# Nanobody design against a Kordia DUF4359 domain-containing protein

The target is a DUF4359 domain-containing protein from Kordia, possibly a single domain of it.

Target sequence: MRLILITIISLITFSVSAQSKDEIIKELESVLKKHCISTQLKNAEIYYNTEEKIFDFGTRYNLRTTKLTYEFAGTAQEPIHMLQFVRDEKPNSSTSFFFDTKKSVYRVLDLIYLLKKLE

Starting nanobody, numbered sequentially along the chain: QVQLVESGGGLVQPGGSLRLSCAASGFISNYYYMGWYRQAPGKQRELVARFKSDGSTDYADSVKGRFTISGDNAKNTVYLQMNSLKPEDTAVYYCNALDFPGGPNGAADNYWGQGTQVTVSS

All structures and binding outcomes here are computed estimates, and none has been measured.

## CDR3 and the target's strands and helix

Trial 1 pairs p.Phe100Tyr with p.Asn105Lys. In the template, the best design so far, Phe100 rests against target Phe98, and the backbone of Asn105 hydrogen-bonds to target Thr39. Against the template, the pair likely loses on binding. The variant cannot be placed reliably, so either the added hydroxyl or the new charge could be responsible.

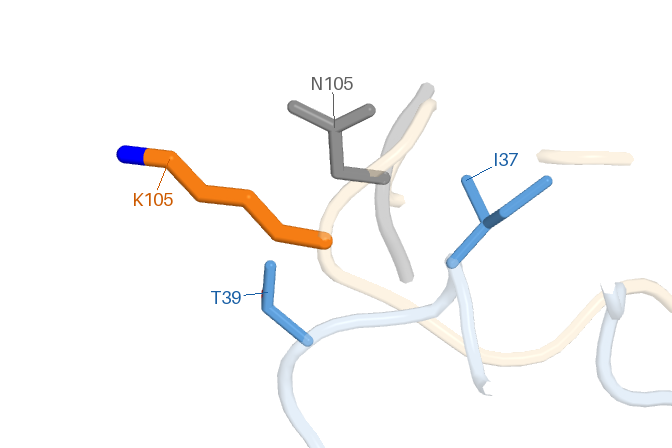
The p.Asn105Lys site near target Ile37 and Thr39, with the old side chain gray, the new one orange and target residues blue. Here and below, any dashes link polar atoms that lie close in one sampled model; a bond that most other predictions lack is treated as absent in the text.

Trial 2 combines p.Phe100Trp with p.Ala108Val, whose alanine forms a backbone hydrogen bond with target Ser96 on a strand. Set against the template, the variant's predicted binding is inferior. Its position is uncertain, but both side chains grow and may crowd the strand.

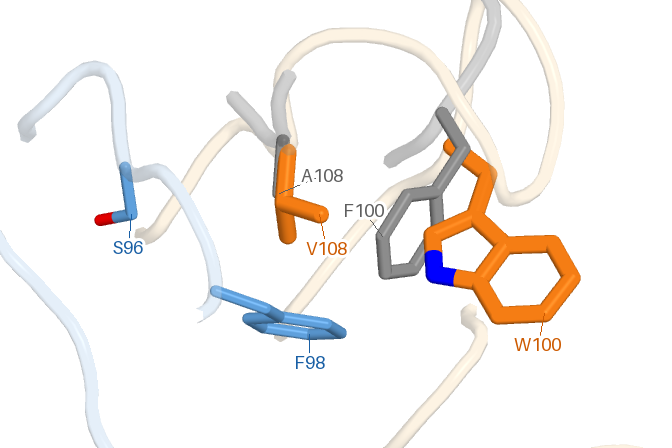
The p.Ala108Val and p.Phe100Trp sites with target Ser96 and Phe98.

Trial 3 makes p.Leu98Ile and p.Asn110Glu. The binder's Leu98 grazes target Met82 and Phe98, while Asn110 hydrogen-bonds to target Gln84 and Ser96 and pairs backbones with target Ser94. The substitutions likely disfavor complex formation strongly. No dependable pose emerges. Glutamate is longer than asparagine and lacks its side-chain hydrogen-bond donor, which could disrupt this network.

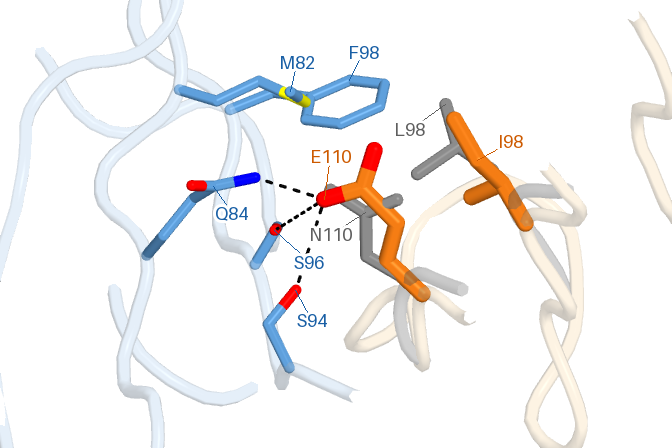
The p.Asn110Glu and p.Leu98Ile sites with target Met82, Gln84, Ser94, Ser96 and Phe98.

Trial 4 introduces p.Leu98Glu and p.Phe100Ser, replacing side chains that face target Met82 and Phe98. Think of the pair as a large downgrade to predicted binding. The arrangement is unresolved, but polar groups plausibly suit this hydrophobic patch poorly.

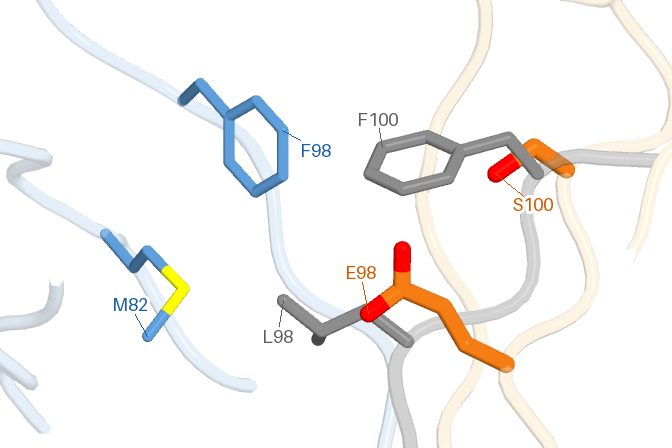
The p.Leu98Glu and p.Phe100Ser sites with target Met82 and Phe98.

Trial 5 examines p.Asn105His with p.Gly106Asn. Asn105 holds target Thr39 through its backbone, and Gly106 only brushes target Ser38 and Gln40. Predicted binding is essentially unaffected, and the template stays. His105 keeps the backbone bonds, which need no particular side chain, and Asn106 adds a hydrogen bond to target Thr39 without evident benefit.

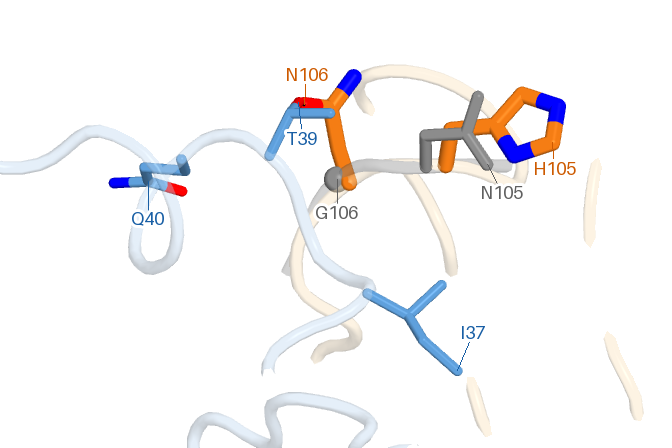
The p.Asn105His and p.Gly106Asn sites with target Ile37, Thr39 and Gln40.

Trial 6 applies p.Phe100Tyr and p.Ala108Leu, at the contacts with target Phe98 and Ser96. Predicted binding after the change: sharply reduced. The model finds no convincing placement. As with valine, a larger residue at 108 may obstruct backbone pairing, although position 100 changes in both cases.

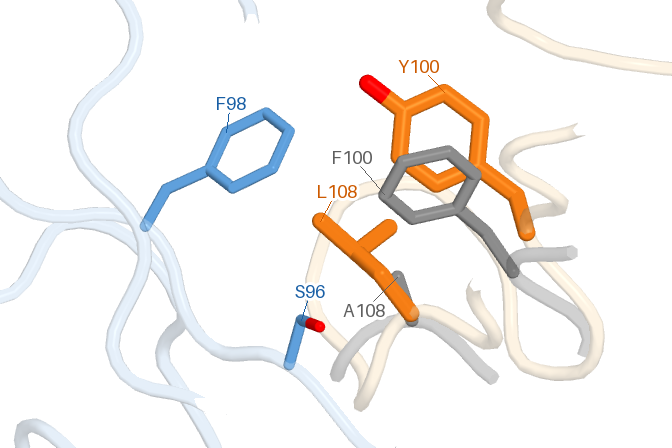
The p.Ala108Leu and p.Phe100Tyr sites with target Ser96 and Phe98.

Trial 7 joins p.Phe100Tyr to p.Ala107Leu. Ala107 lies against target Phe97, and its backbone hydrogen-bonds to target Gln40. Against the template, the pair likely loses heavily on binding, and its pose is undetermined. Tyr100 has now accompanied different partners in losing variants, which casts suspicion on it without isolating it.

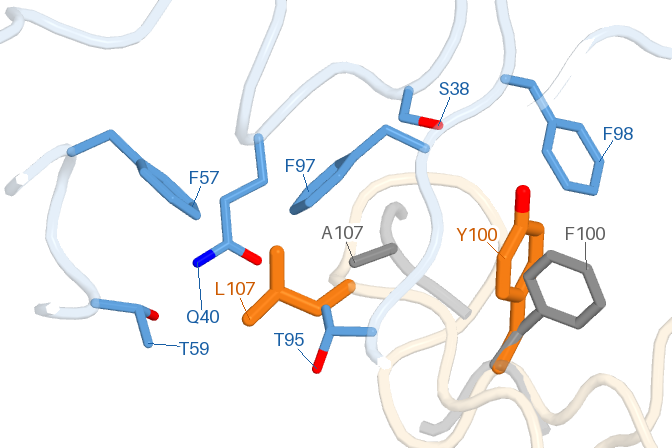
The p.Ala107Leu and p.Phe100Tyr sites with target residues including Gln40, Thr95, Phe97 and Phe98.

## CDR3 and the neighbouring loops

Trial 8 tests p.Tyr59Phe and p.Asn110His. Tyr59 in CDR2 skims target Thr75, whereas Asn110 bonds to target Gln84, Ser94 and Ser96. Beside the template, the variant's computed binding is inferior. No trustworthy complex results. A ring may fit poorly at 110, though the lost hydroxyl at 59 could also matter.

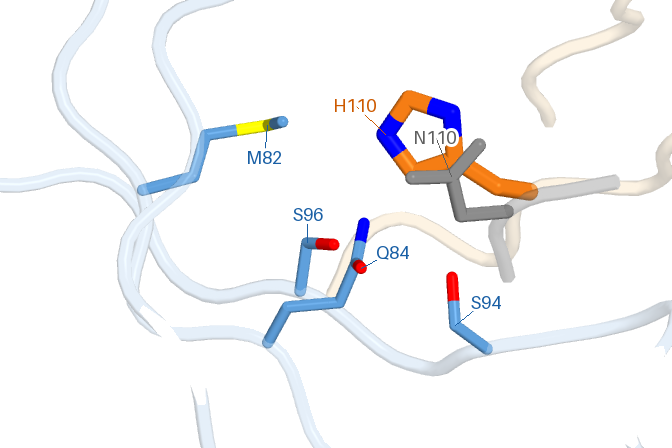
The p.Asn110His site with target Met82, Gln84, Ser94 and Ser96.

Trial 9 combines p.Gly106Asn and p.Ala107Gln. Gly106 lies loosely by target Ser38 and Gln40, and Ala107 contacts target Gln40 and Phe97. The pair likely favors complex formation and becomes the template. Asn106 hydrogen-bonds to target Thr39 and Gln40 and leans on the latter. Gln107 keeps the backbone bond and lies against target Gln40, Thr95 and Phe97. Amides appear to suit this partly polar surface. Since Asn106 brought no gain alongside His105, Gln107 may be important, but it is never tested alone.

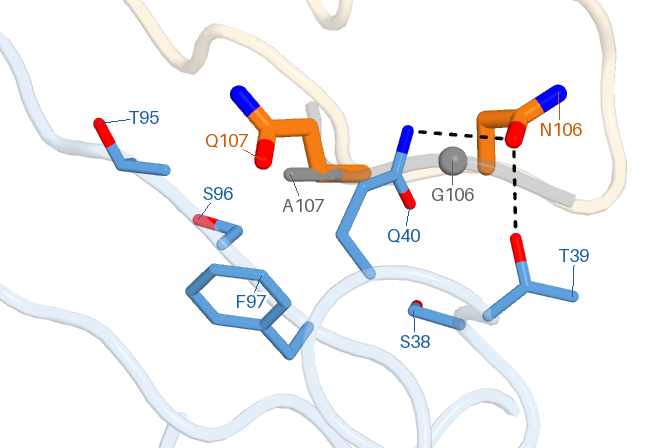
The p.Ala107Gln and p.Gly106Asn sites with target Ser38, Thr39, Gln40, Thr95, Ser96 and Phe97.

Trial 10 makes p.Asp109Gly and p.Asn110Glu. In the new template, Asp109 lightly touches target Ser94 and Thr95, and Asn110 bonds to target Gln84 and Ser94. Think of this as a major downgrade to modelled binding. The variant has no reliable pose. Glycine may loosen the loop, compounding any mismatch from glutamate.

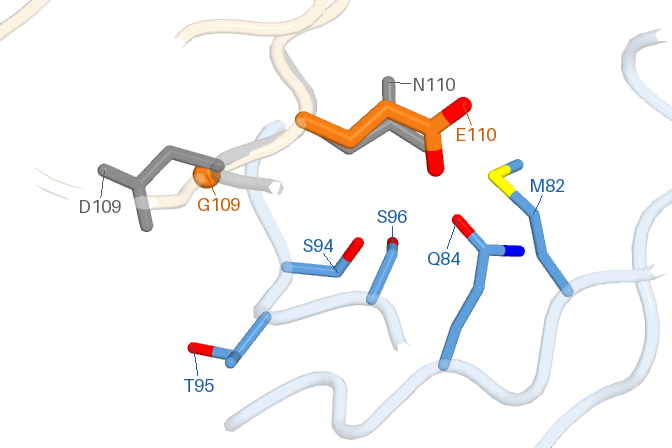
The p.Asn110Glu and p.Asp109Gly variant laid onto the template's pose, with target Met82, Gln84, Ser94, Thr95 and Ser96.

Trial 11 examines p.Arg50Ile with p.Asn110Gln. Arg50 in CDR2 hydrogen-bonds to the backbone of target Ala73, and Asn110 to target Gln84. Predicted binding is greatly diminished, and the placement is unclear. Isoleucine cannot make arginine's bond, and glutamine may hold its amide too far out.

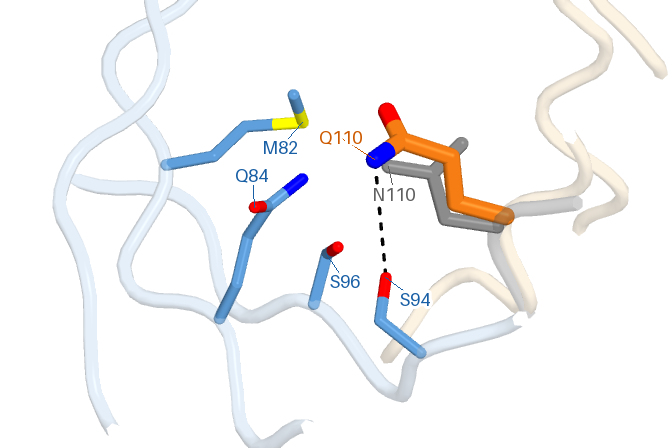
The p.Asn110Gln site with target Met82, Gln84, Ser94 and Ser96.

Trial 12 introduces p.Tyr33Asn and p.Leu98Gly. Tyr33 in CDR1 just reaches target Ile80, and Leu98 now sits against target Met82. Predicted binding after the change: much reduced. No pose is well supported, but both substitutions remove bulk that probably covers these hydrophobic residues.

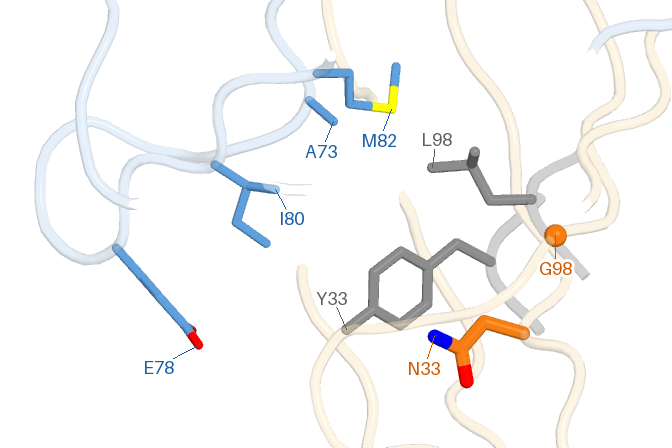
The p.Leu98Gly and p.Tyr33Asn sites with target Ala73, Glu78, Ile80 and Met82.

## Around target Glu78 and Gln84

Trial 13 pairs p.Pro104Tyr with p.Asp109His. Pro104 makes no lasting target contact, and Asp109 grazes target Ser94 and Thr95. Against the template, the pair likely wins on binding by a wide margin, and it is carried forward. Tyr104 hydrogen-bonds to target Glu78 and nestles against target Ile80 and Phe98, while His109 remains marginal.

Elsewhere in the binder, Tyr33 settles onto target Ile80, and Asp58 no longer sits near the like charge of target Glu78. Asn106 exchanges its bond to target Thr39 for a backbone bond to target Ser38. Tyrosine's ring and hydroxyl offer a plausible explanation for the gain, although removing the charge at 109 may contribute.

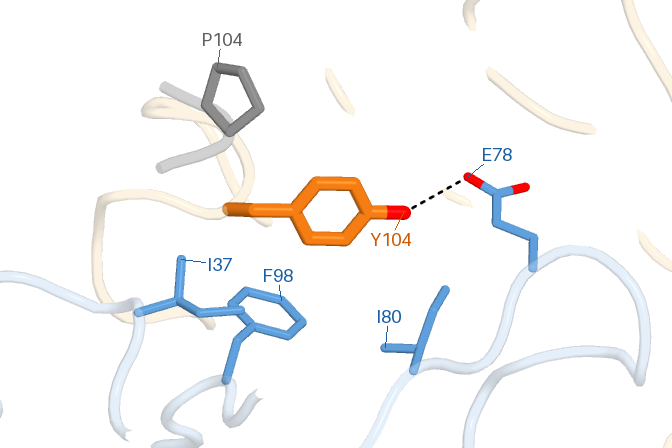
The p.Pro104Tyr site with target Ile37, Glu78, Ile80 and Phe98.

Trial 14 combines p.Asp58Ala and p.Asn110Glu. Asp58 now rests on target Thr75, and Asn110 retains its bonds to target Gln84 and Ser94. Set against the template, the variant's predicted binding is far inferior, with no settled pose. Glu110 has fared badly with every partner, suggesting that it is the liability.

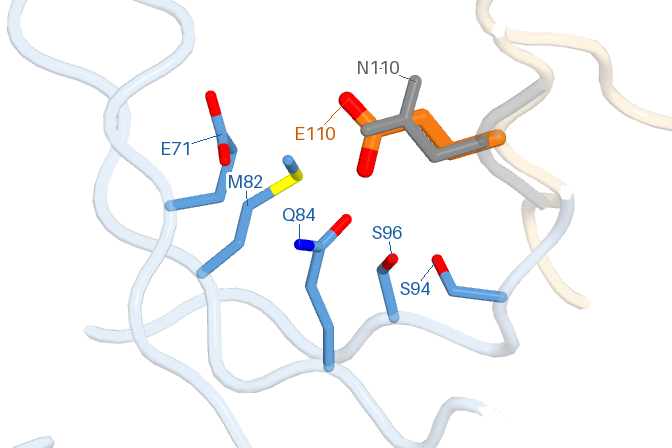
The p.Asn110Glu site, with the variant laid onto the template's pose, near target Glu71, Met82, Gln84, Ser94 and Ser96.

Trial 15 makes p.Lys52Asn and p.Asn105Asp. Lys52 forms a salt bridge with target Glu78, and the Asn105 backbone bonds to target Thr39. The pair likely disfavors complex formation markedly. Asp105 preserves the backbone bonds, but Asn52 has no persistent contact, and Tyr33 loses its packing against target Ile80. The missing salt bridge is the likelier cause, though the new charge at 105 is not excluded.

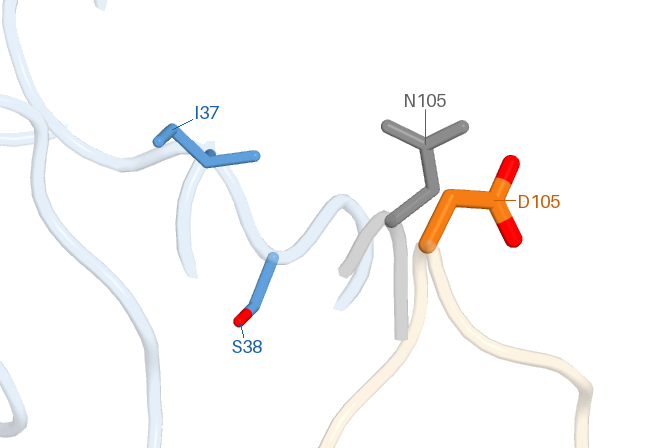
The p.Asn105Asp site with target Ile37 and Ser38.

Trial 16 applies p.Arg50Gln and p.Tyr104Asn. Arg50 bonds to the backbone of target Ala73, and Tyr104 spans target Glu78, Ile80 and Phe98. Think of the pair as a steep downgrade to expected binding. The pose is indeterminate, but the shorter amides probably cannot replace arginine's reach or tyrosine's ring.

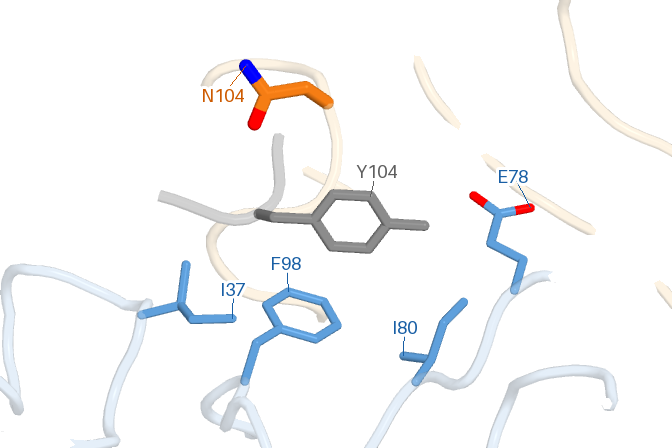
The p.Tyr104Asn site, with the variant laid onto the template's pose, near target Ile37, Glu78, Ile80 and Phe98.

Trial 17 examines p.Tyr33His with p.Asn110Asp. Tyr33 covers target Ile80, and Asn110 bonds to target Gln84 and Ser94. Computed binding is severely diminished, and no credible placement is found. Aspartate matches asparagine in size, so the amide itself may matter, although histidine may also cover the target isoleucine less well.

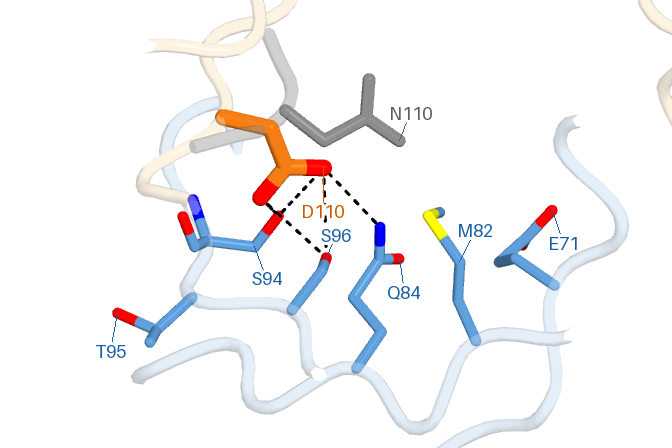
The p.Asn110Asp site with target Glu71, Met82, Gln84, Ser94, Thr95 and Ser96.

## The interface as a whole

The best design comes from trial 13 and carries p.Pro104Tyr, p.Gly106Asn, p.Ala107Gln and p.Asp109His. It is predicted to bind far better than the starting nanobody, with moderate confidence in the modelled interface.

Final sequence: QVQLVESGGGLVQPGGSLRLSCAASGFISNYYYMGWYRQAPGKQRELVARFKSDGSTDYADSVKGRFTISGDNAKNTVYLQMNSLKPEDTAVYYCNALDFPGGYNNQAHNYWGQGTQVTVSS

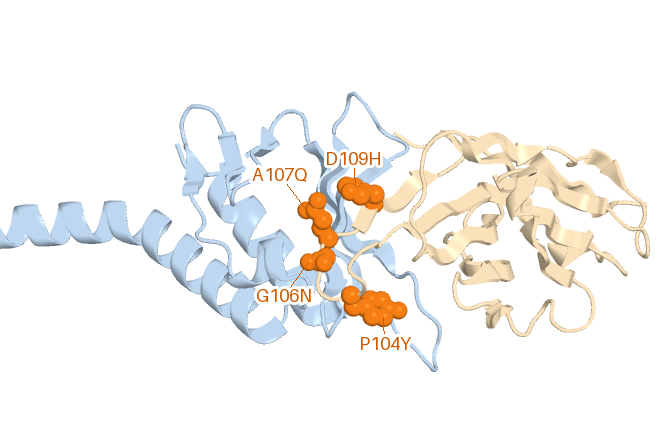
The final complex, with the target pale blue, the binder pale orange and side chains that differ from the start as orange spheres.

The predictions favor a binder that covers target Ile80, Met82 and Phe98 with aromatic or hydrophobic side chains, here Tyr33, Leu98, Phe100 and Tyr104. They favor a positive charge at 52 and the Tyr104 hydroxyl facing target Glu78, with Arg50 reaching the backbone of target Ala73. Amides at 106 and 107 suit the surface around target Gln40. Backbone bonds from binder residues 105, 108, 110 and 112 to target Thr39, Ser96, Ser94 and Asn92, respectively, align the chain, and Asn110 also engages target Gln84.

Because every trial changes a pair of residues, individual preferences remain inferences. The predictions argue against replacing Asn110, especially with an acid, against enlarging Ala108 or altering Phe100, and against giving up the hydrophobic cover or the basic residues at 50 and 52.